# Side-chain swaps in an antibody Fv against a DUF397 protein

The starting design is an antibody Fv modelled against a DUF397 domain-containing protein from Actinomycetes, across a short helix and neighbouring loops and strands. All structures and changes in binding described here come from prediction, not experiment.

Target sequence: MYNLSGTGTQLRNAHFRKSTKSGNGPDCVEVAFLPNGTVAVRHSKAKDGHVLLYTPTEWSAFTAGVRSGEFDRP

Starting design: VH: QVKLQQSGAEFVKAGASVKLSCKTSGYTANYDLIHWVKQSPGQGLEWIGEIAINDGETNYNQKFKGKATLTVDKSSSTAYMHLNSLTSEDSAVYYCTSGVFVLDSWGQGTTVTVSS VL: DIELTQSPLSLPVSLGDQASISCTSSQSLDREYGDTYFHWYLQKPGQSPKLLIYTVSDRDSGVPDRFSGSGSGTDFTLKISRVEAADLGIYFCSQNRTIPITFGGGTKLEIK

Computed backbone of the complex, before any changes:
């Protein structure tokens, strides 16, 4: 179990950003890297409260899978 | 999507304590905050504090430290607020509400009436 | 603590009128990066507050486009282009830039 101490405050101060590949598109994934090491993910249009938190290990595995094509749509 | 169901009205004497409940249901993200807000007639809305459903970490408005204590029962998805040493100034409607960046979902409110 | 001052406190209108509500913050709500966590809520008679506008100008789901929010820094405005009976109630501004979360004193939109 990773440490969530201070997460509420860190989320308030977090810089959520999207990939440069999204350009000016209306729907995108936004990601913030919190000081406590967790990664926060939200939908650009769902800023009203929905956020998912991931550990550094979970995020590293996800991005490695992305780079290798594991999550390409069939 | 998140729904908040609050406990019923409380009619109590000054000096007593009450414990209000807020049961959450529906889908939530894997992190969320439950906030408590006081609405007094003529005084508007005051934020009391917040509690993380995941681990019970709290933040309080300094004005309400010592008055309010927030807890959560994770197994029942229920947040609680304990108010101690009640006075007539504590007579108000108390809301629970959820959200990280904005108070997105609100419970129906619990009226607390404190008599001398 | 960040204090929010709303004006007017009471706003009598006729149906179909335009309405404008102001909210001023004691400190800038601007962030170096990211969204401004400044929001509007509507509390209709006998109901809980309900999110109306979030992050200054984004309408919550189901909010008609006759509602618009604007502003930056310390000054924020909510406008209603054509008031309908369903719009009557008390409007609150709020900030979640920093805790404690704070609210404006409310503006009661009511029929003349």
């Amino acid at each position: 179990m990773y440490n969530l101490s201070g997460t509420g405050t860190q989320l308030r101060n977090a810089h959520f950003r999207k990939s440069t590949k999204s350009g000016n598109g209306p729907d995108c994934v936004e990601v913030a890297f919190l000081p406590n090491g967790t990664v926060a993910v939200r939908h650009s249009k769902a800023k009203d409260g929905h956020v998912l938190l991931y550990t550094p290990t979970e995020w590293s595995a996800f991005t490695a899978g992305v780079r290798s094509g594991e999550f390409d749509r069939p | 999507q998140v729904k908040l169901q609050q406990s019923g009205a409380e009619f109590v004497k000054a000096g007593a304590s009450v414990k209000l409940s807020c049961k959450t249901s529906g889908y939530t993200a894997n992190y969320d905050l439950i906030h408590w807000v006081k609405q007094s007639p003529g005084q508007g809305l005051e934020w009391i504090g917040e509690i993380a459903i995941n681990d019970g970490e709290t933040n309080y408005n300094q004005k309400f430290k010592g008055k309010a204590t927030l807890t959560v029962d994770k197994s029942s998805s229920t947040a609680y607020m304990h108010l101690n040493s009640l006075t007539s100034e504590d007579s108000a409607v108390y809301y629970c509400t959820s959200g990280v960046f904005v108070l997105d979902s609100w419970g129906q409110g619990t009226t607390v009436t404190v008599s001398s | 603590d960040i204090e929010l001052t709303q004006s007017p406190l009471s706003l009598p209108v006729s149906l179909g009128d335009q309405a404008s509500i102001s909210c001023t913050s004691s400190q800038s709500l601007d962030r170096e990066y990211g969204d401004t966590y400044f929001h509007w809520y509507l509390q209709k008679p006998g109901q809980s507050p309900k999110l109306l506008i979030y992050t200054v100008s984004d309408r919550d789901s189901g909010v008609p486009d006759r509602f618009s929010g604007s502003g930056s820094g310390t000054d924020f405005t909510l406008k209603i282009s054509r008031v309908e009976a369903a719009d009557l109630g008390i409007y609150f501004c709020s900030q979640n830039r920093t805790i404690p979360i704070t609210f404006g004193g409310g503006t009661k939109l009511e029929i003349k």

Numbering is sequential along each chain, and residues not marked heavy or light belong to the target. Heavy CDR-H1 lies against Leu11 of the helix and Leu52 and Leu53 of a strand, while heavy Phe101 in CDR-H3 covers Leu11 and Phe16. Both chains surround Arg12, and light Asp35 pairs with Arg42 and Lys47. Each variant is compared with the incumbent, the best design so far.

## 1. Heavy 50 and 55, light 31 and 99

Aspartate in place of heavy Glu50, leucine in place of heavy Asp55, leucine in place of light Arg31 and valine in place of light Ile99 are strongly disfavored by the calculation. No reliable pose emerges. Shortening heavy Glu50 may strain its salt bridge with Arg12, and leucine cannot reproduce the hydrogen bonds from light Arg31 to the backbone of Arg12, Asn13 and Ala14.

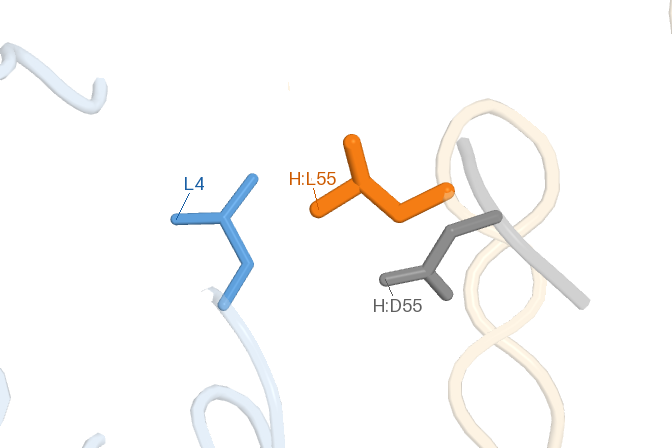
Leucine (orange) in place of heavy Asp55 (gray), near the target's Leu4 (blue). Throughout, dashed lines are the polar contacts of just the one model drawn; some don't hold up in repeat predictions, and the text doesn't count them.

## 2. Heavy 100 and 104, light 31 and 35

With threonine in place of heavy Val100, leucine in place of heavy Asp104, glycine in place of light Arg31 and tyrosine in place of light Asp35, the variant ranks far lower. Its placement is uncertain. Removing the charge of heavy Asp104 should ease repulsion from Asp48, but the variant also gives up the light Arg31 side chain and the acid paired with Arg42 and Lys47.

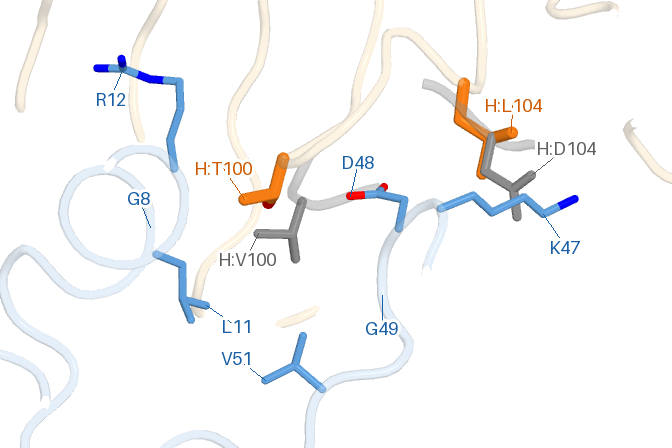
Threonine in place of heavy Val100 and leucine in place of heavy Asp104, with Leu11 and Asp48.

## 3. Heavy 29, light 35 and 37

Isoleucine in place of heavy Ala29, leucine in place of light Asp35 and arginine in place of light Tyr37 rank lower. The model cannot place this variant with confidence. Leucine cannot form the salt bridges of light Asp35, and arginine brings positive charge to a position that packed against Arg12, so electrostatics may be responsible.

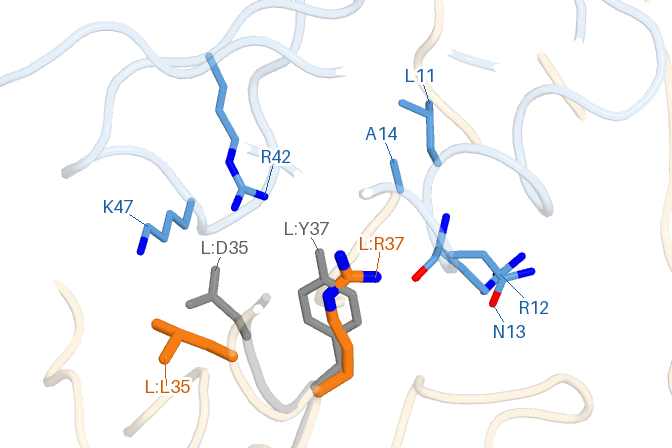
Leucine in place of light Asp35 and arginine in place of light Tyr37, overlaid on the incumbent's pose with Arg12, Arg42 and Lys47.

## 4. Heavy 31, light 37 and 54

The next variant has glutamate in place of heavy Tyr31, glycine in place of light Tyr37 and glutamate in place of light Tyr54, and the calculation strongly disfavors it. No dependable complex forms. The heavy tyrosine lay against Thr7, Gly8, Leu11 and Leu53, and the light ones against Arg12 and Lys47. Losing their rings probably strips away much of the packing.

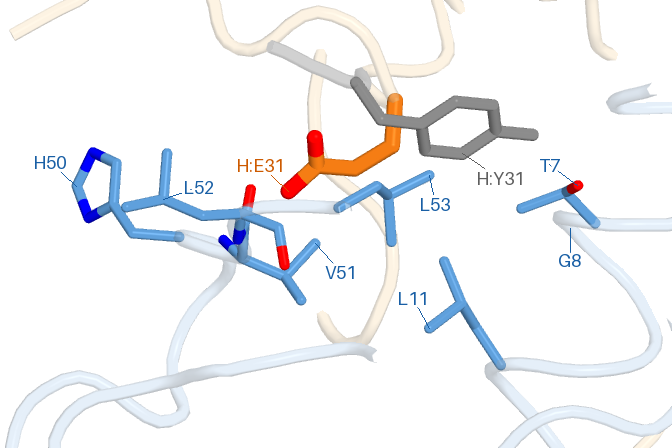
Glutamate in place of heavy Tyr31, overlaid on the incumbent's pose with Gly8, Leu11 and Leu53.

## 5. Heavy 31, 33 and 55, light 37

Glutamine in place of heavy Tyr31, isoleucine in place of heavy Leu33, glutamate in place of heavy Asp55 and phenylalanine in place of light Tyr37 rank far lower. The pose is again unresolved. Three swaps are conservative, which casts suspicion on the loss of the heavy Tyr31 ring from between Leu11 and Leu53, though that change is not isolated.

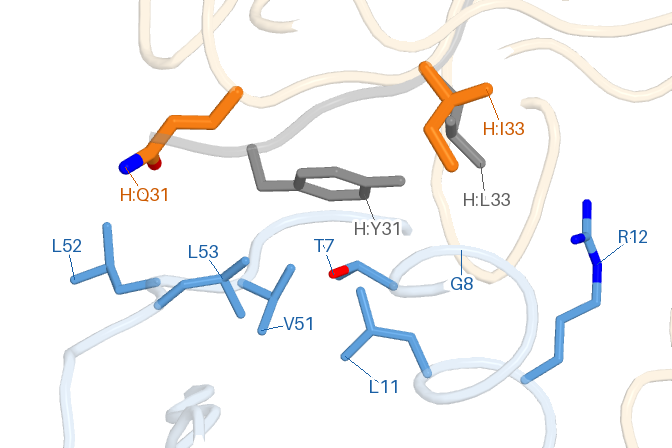
Glutamine in place of heavy Tyr31 and isoleucine in place of heavy Leu33, overlaid on the incumbent's pose with Leu11, Arg12 and Leu53.

## 6. Heavy 30 and 31, light 96

Threonine in place of heavy Asn30, alanine in place of heavy Tyr31 and glutamate in place of light Asn96 are heavily disfavored. No trustworthy pose results. Heavy Asn30 hydrogen-bonded to the Leu53 backbone, which threonine may not reach, and alanine is too small to fill in for tyrosine. Any attraction between the new glutamate and Arg12 appears insufficient.

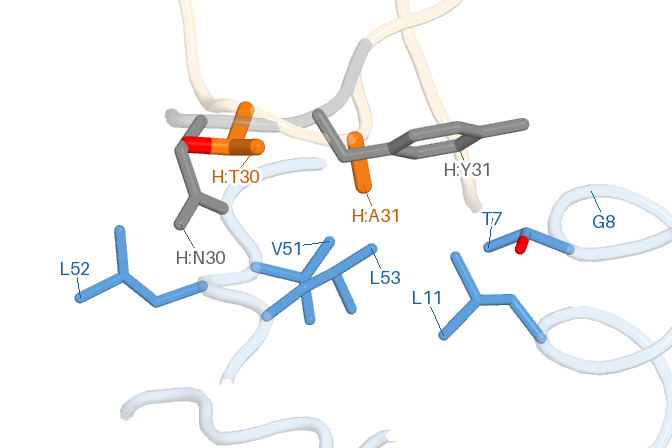
Alanine in place of heavy Tyr31 and threonine in place of heavy Asn30, overlaid on the incumbent's pose with Leu11, Leu52 and Leu53.

## 7. Heavy 57, 102 and 104

Aspartate in place of heavy Glu57, glutamine in place of heavy Val102 and threonine in place of heavy Asp104 rank higher, and this variant becomes the incumbent. Threonine still packs against Asp48 but carries no opposing charge, and light Asp60 no longer sits close to Asp48 either. Relief of repulsion is a plausible explanation.

The shorter heavy Asp57 loses Ser5 but keeps its hydrogen bond to the Gly6 backbone, and heavy Asn59 gains one to Thr9. The glutamine only grazes Gly49.

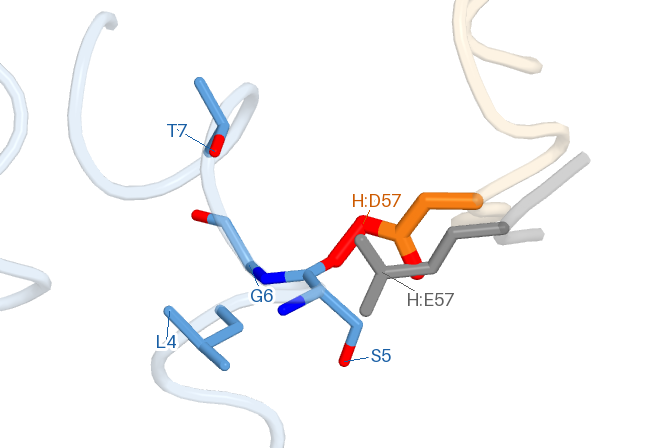
Aspartate in place of heavy Glu57, with Ser5 and Gly6.

## 8. Heavy 50 and 57, light 31 and 33

Given threonine in place of heavy Glu50, tyrosine in place of heavy Asp57, glycine in place of light Arg31 and arginine in place of light Tyr33, the design ranks far lower. It has no convincing pose. The acid paired with Arg12 is gone, as are the side chains bonded to the Gly6 and Ala14 backbones, so several polar anchors probably fail together.

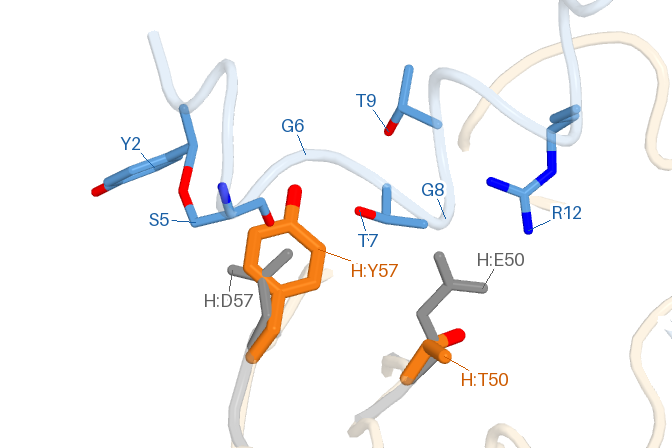
Tyrosine in place of heavy Asp57 and threonine in place of heavy Glu50, overlaid on the incumbent's pose with Gly6 and Arg12.

## 9. Heavy 29 and 32, light 33 and 96

Glycine in place of heavy Ala29, leucine in place of heavy Asp32, glycine in place of light Tyr33 and threonine in place of light Asn96 are favored by the calculation. All are carried forward. The new residues make only glancing contacts, and both the tyrosine's packing on His15 and the asparagine's hydrogen bond to Arg12 disappear.

The gains lie elsewhere: the heavy Val100 backbone now hydrogen-bonds to Arg12 and to the Gly49 backbone. Heavy Asp57 also shifts its backbone bond from Gly6 to Thr7. Smaller side chains may let CDR-H3 settle closer to the target.

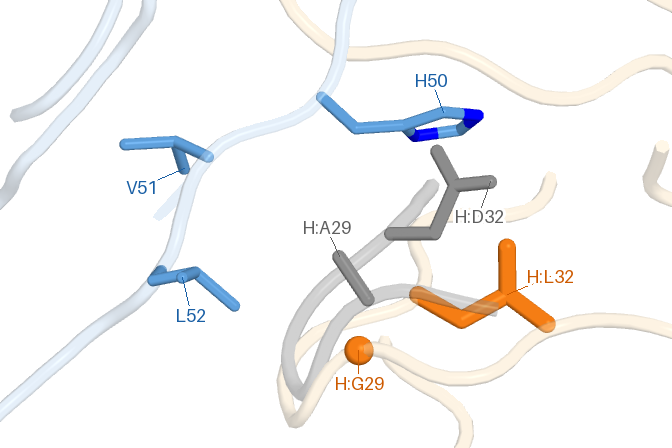
Glycine in place of heavy Ala29 and leucine in place of heavy Asp32, with His50, Val51 and Leu52.

## 10. Heavy 101, light 32 and 37

A variant with isoleucine in place of heavy Phe101, leucine in place of light Glu32 and histidine in place of light Tyr37 ranks far lower. The phenylalanine touched Leu11, Arg12, Phe16, Arg42 and Gly49, whereas isoleucine keeps only Arg12. Histidine still packs on Arg12 but lacks the tyrosine's hydrogen bond to Arg42. Heavy Val100 also loses its backbone bonds, suggesting that CDR-H3 is less well seated.

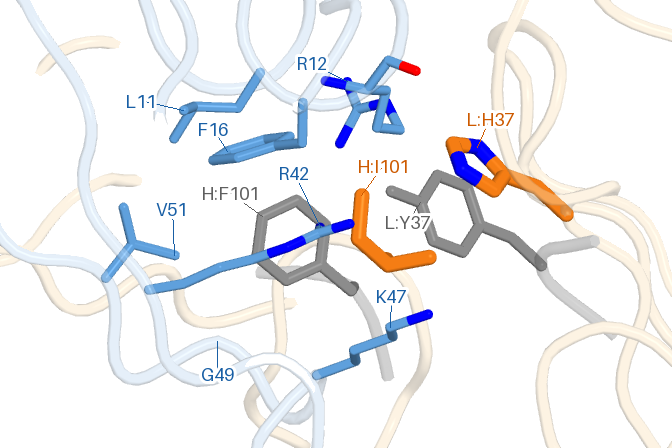
Isoleucine in place of heavy Phe101 and histidine in place of light Tyr37, with Leu11, Arg12, Phe16 and Arg42.

## 11. Heavy 30 and 101, light 99

Valine in place of heavy Asn30, leucine in place of heavy Phe101 and tyrosine in place of light Ile99 are strongly disfavored. The complex cannot be modelled reliably. Valine has no amide to bond with the Leu53 backbone, and leucine, though hydrophobic, may be a poor substitute for a flat ring among Leu11, Phe16 and the arginines.

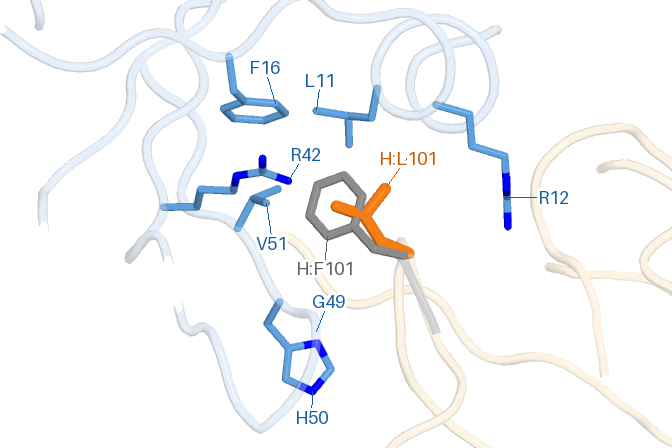
Leucine in place of heavy Phe101, with Leu11, Arg12, Phe16 and Arg42.

## 12. Heavy 32, light 96 and 97

With methionine in place of heavy Leu32, tyrosine in place of light Thr96 and glycine in place of light Arg97, the ranking falls. The tyrosine adds packing on Arg12, but glycine forfeits the arginine's hydrogen bond to Asn13, and methionine makes no lasting contact. Heavy Val100 and heavy Asp57 lose their backbone-mediated bonds, so added bulk beside Arg12 may disturb the fit.

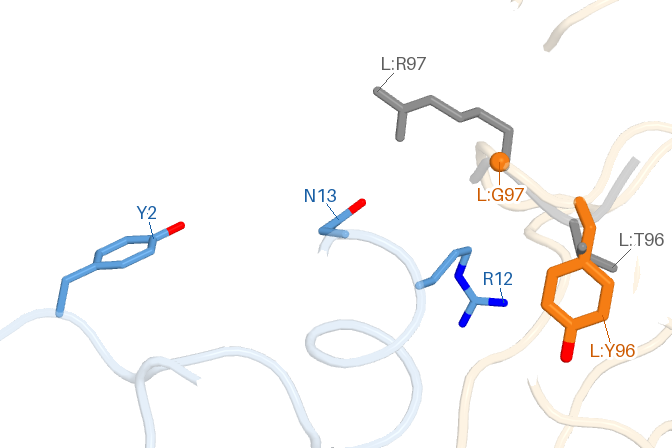
Glycine in place of light Arg97 and tyrosine in place of light Thr96, with Arg12 and Asn13.

## 13. Heavy 30, 99 and 101, light 31

Tyrosine in place of heavy Asn30, threonine in place of heavy Gly99, aspartate in place of heavy Phe101 and valine in place of light Arg31 rank far lower. No clear pose is found. Aspartate would bury a charge against Leu11 and Phe16, probably a costly exchange despite the nearby arginines. The asparagine and arginine that bonded to the target's backbone are also gone.

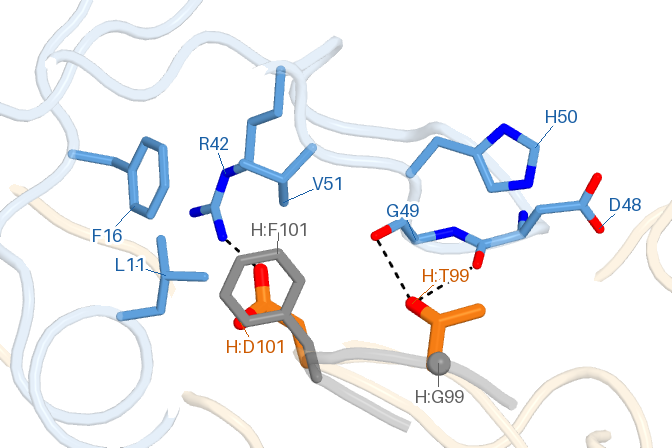
Aspartate in place of heavy Phe101 and threonine in place of heavy Gly99, with Leu11, Phe16, Gly49 and His50.

## 14. Heavy 30, 31 and 102, light 32

Valine in place of heavy Asn30, phenylalanine in place of heavy Tyr31, glutamate in place of heavy Gln102 and serine in place of light Glu32 are heavily disfavored by the calculation. Valine and phenylalanine still pack against the target but cannot hydrogen-bond to the Leu53 and Gly8 backbones. Glutamate trades a bond to the Ala46 backbone for one to that of Asp48, and heavy Val100 loses its backbone bonds. A new salt bridge between light Asp60 and Lys47 apparently cannot compensate.

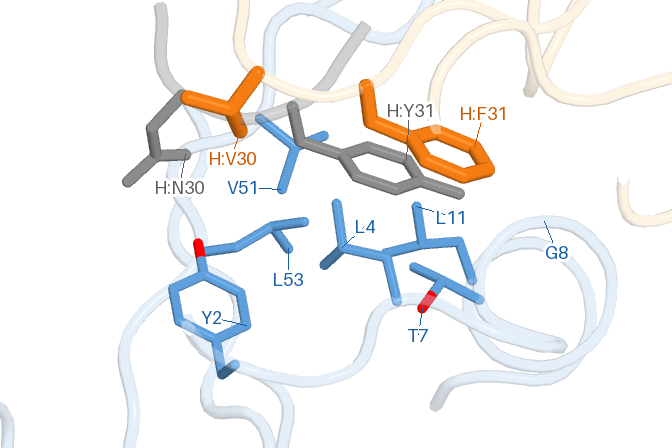
Phenylalanine in place of heavy Tyr31 and valine in place of heavy Asn30, with Gly8, Leu11 and Leu53.

## 15. Heavy 58, light 34 and 38

Leucine in place of each of heavy Thr58, light Gly34 and light Phe38 ranks higher, giving a new incumbent. Light Leu34 packs against Asn13 and His15, where glycine made no steady contact, and is the most evident candidate for the gain. Heavy Leu58 only brushes Gly6, and light Leu38 stays off the target. Heavy Phe101 now reaches Val51, while light Arg31 exchanges its Ala14 backbone bond for a bond to Asn13.

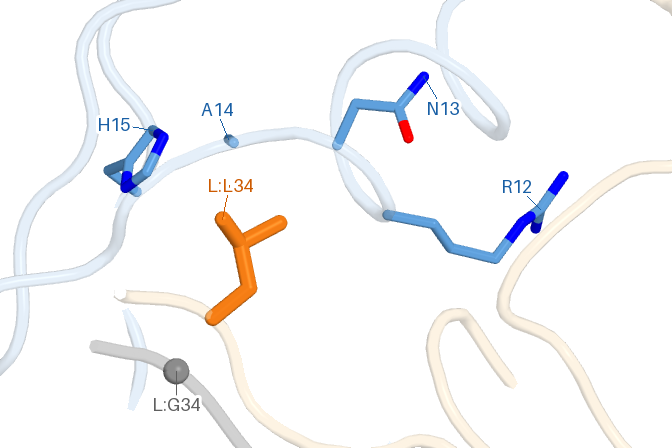
Leucine in place of light Gly34, with Asn13 and His15.

## 16. Heavy 58 and 102, light 38 and 96

Threonine in place of heavy Leu58, arginine in place of heavy Gln102, phenylalanine in place of light Leu38 and valine in place of light Thr96 are disfavored. Arginine preserves the bond to the Ala46 backbone and valine packs on Arg12, so the local contacts do not explain the drop. Elsewhere, heavy Val100 loses its bond to Arg12, heavy Asp57 a bond to Thr7, and heavy Tyr31 its packing on Val51.

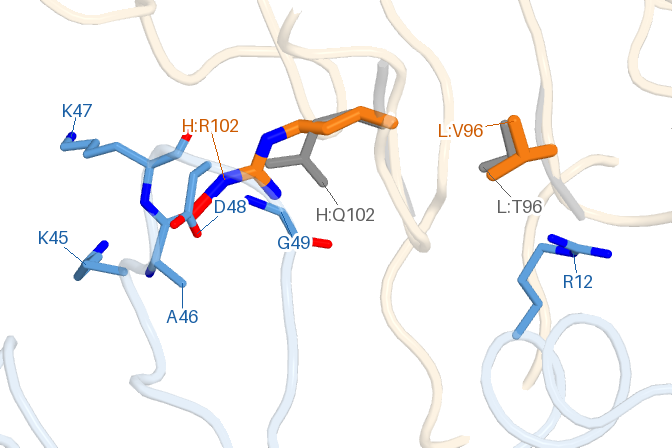
Arginine in place of heavy Gln102 and valine in place of light Thr96, with Arg12 and Ala46.

## The final design

Variant 15, which also carries the swaps of variants 7 and 9, is the best overall. It ranks far higher than the start, with a confidently predicted interface.

Final design: VH: QVKLQQSGAEFVKAGASVKLSCKTSGYTGNYLLIHWVKQSPGQGLEWIGEIAINDGDLNYNQKFKGKATLTVDKSSSTAYMHLNSLTSEDSAVYYCTSGVFQLTSWGQGTTVTVSS VL: DIELTQSPLSLPVSLGDQASISCTSSQSLDREGLDTYLHWYLQKPGQSPKLLIYTVSDRDSGVPDRFSGSGSGTDFTLKISRVEAADLGIYFCSQTRTIPITFGGGTKLEIK

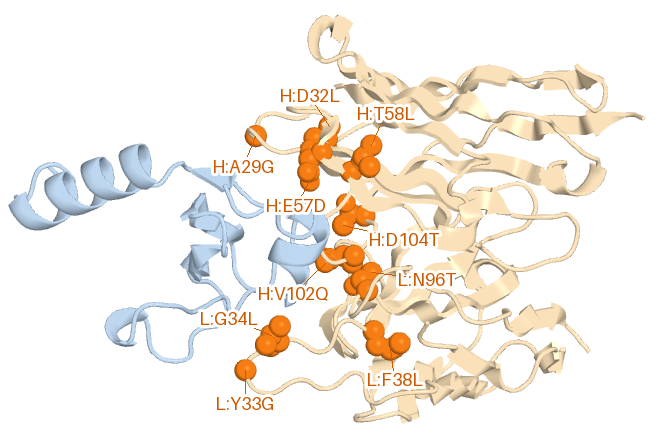
The final complex, with the target pale blue, the binder pale orange and side chains that differ from the start as orange spheres.

## What the predictions favor

Because swaps came in groups, preferences at single positions are inferences. The predictions favor aromatic rings at heavy Tyr31 and heavy Phe101, covering Leu11, Phe16, Val51 and Leu53. Around Arg12 and Arg42 they favor the acids heavy Glu50 and light Asp35, together with light Tyr37. Hydrogen bonds to the target's backbone come from heavy Asn30, the heavy Tyr31 hydroxyl, heavy Asp57, heavy Gln102 and light Arg31.

The favored designs also have a neutral residue at heavy 104 beside Asp48, glycine at heavy 29 and light 33, threonine at light 96, and finally leucine at light 34 against His15. The changes to avoid are removing the central rings, trading hydrogen-bonding side chains for purely hydrophobic ones, and disturbing the backbone bond from heavy Val100 to Arg12, whose loss repeatedly accompanies a lower rank.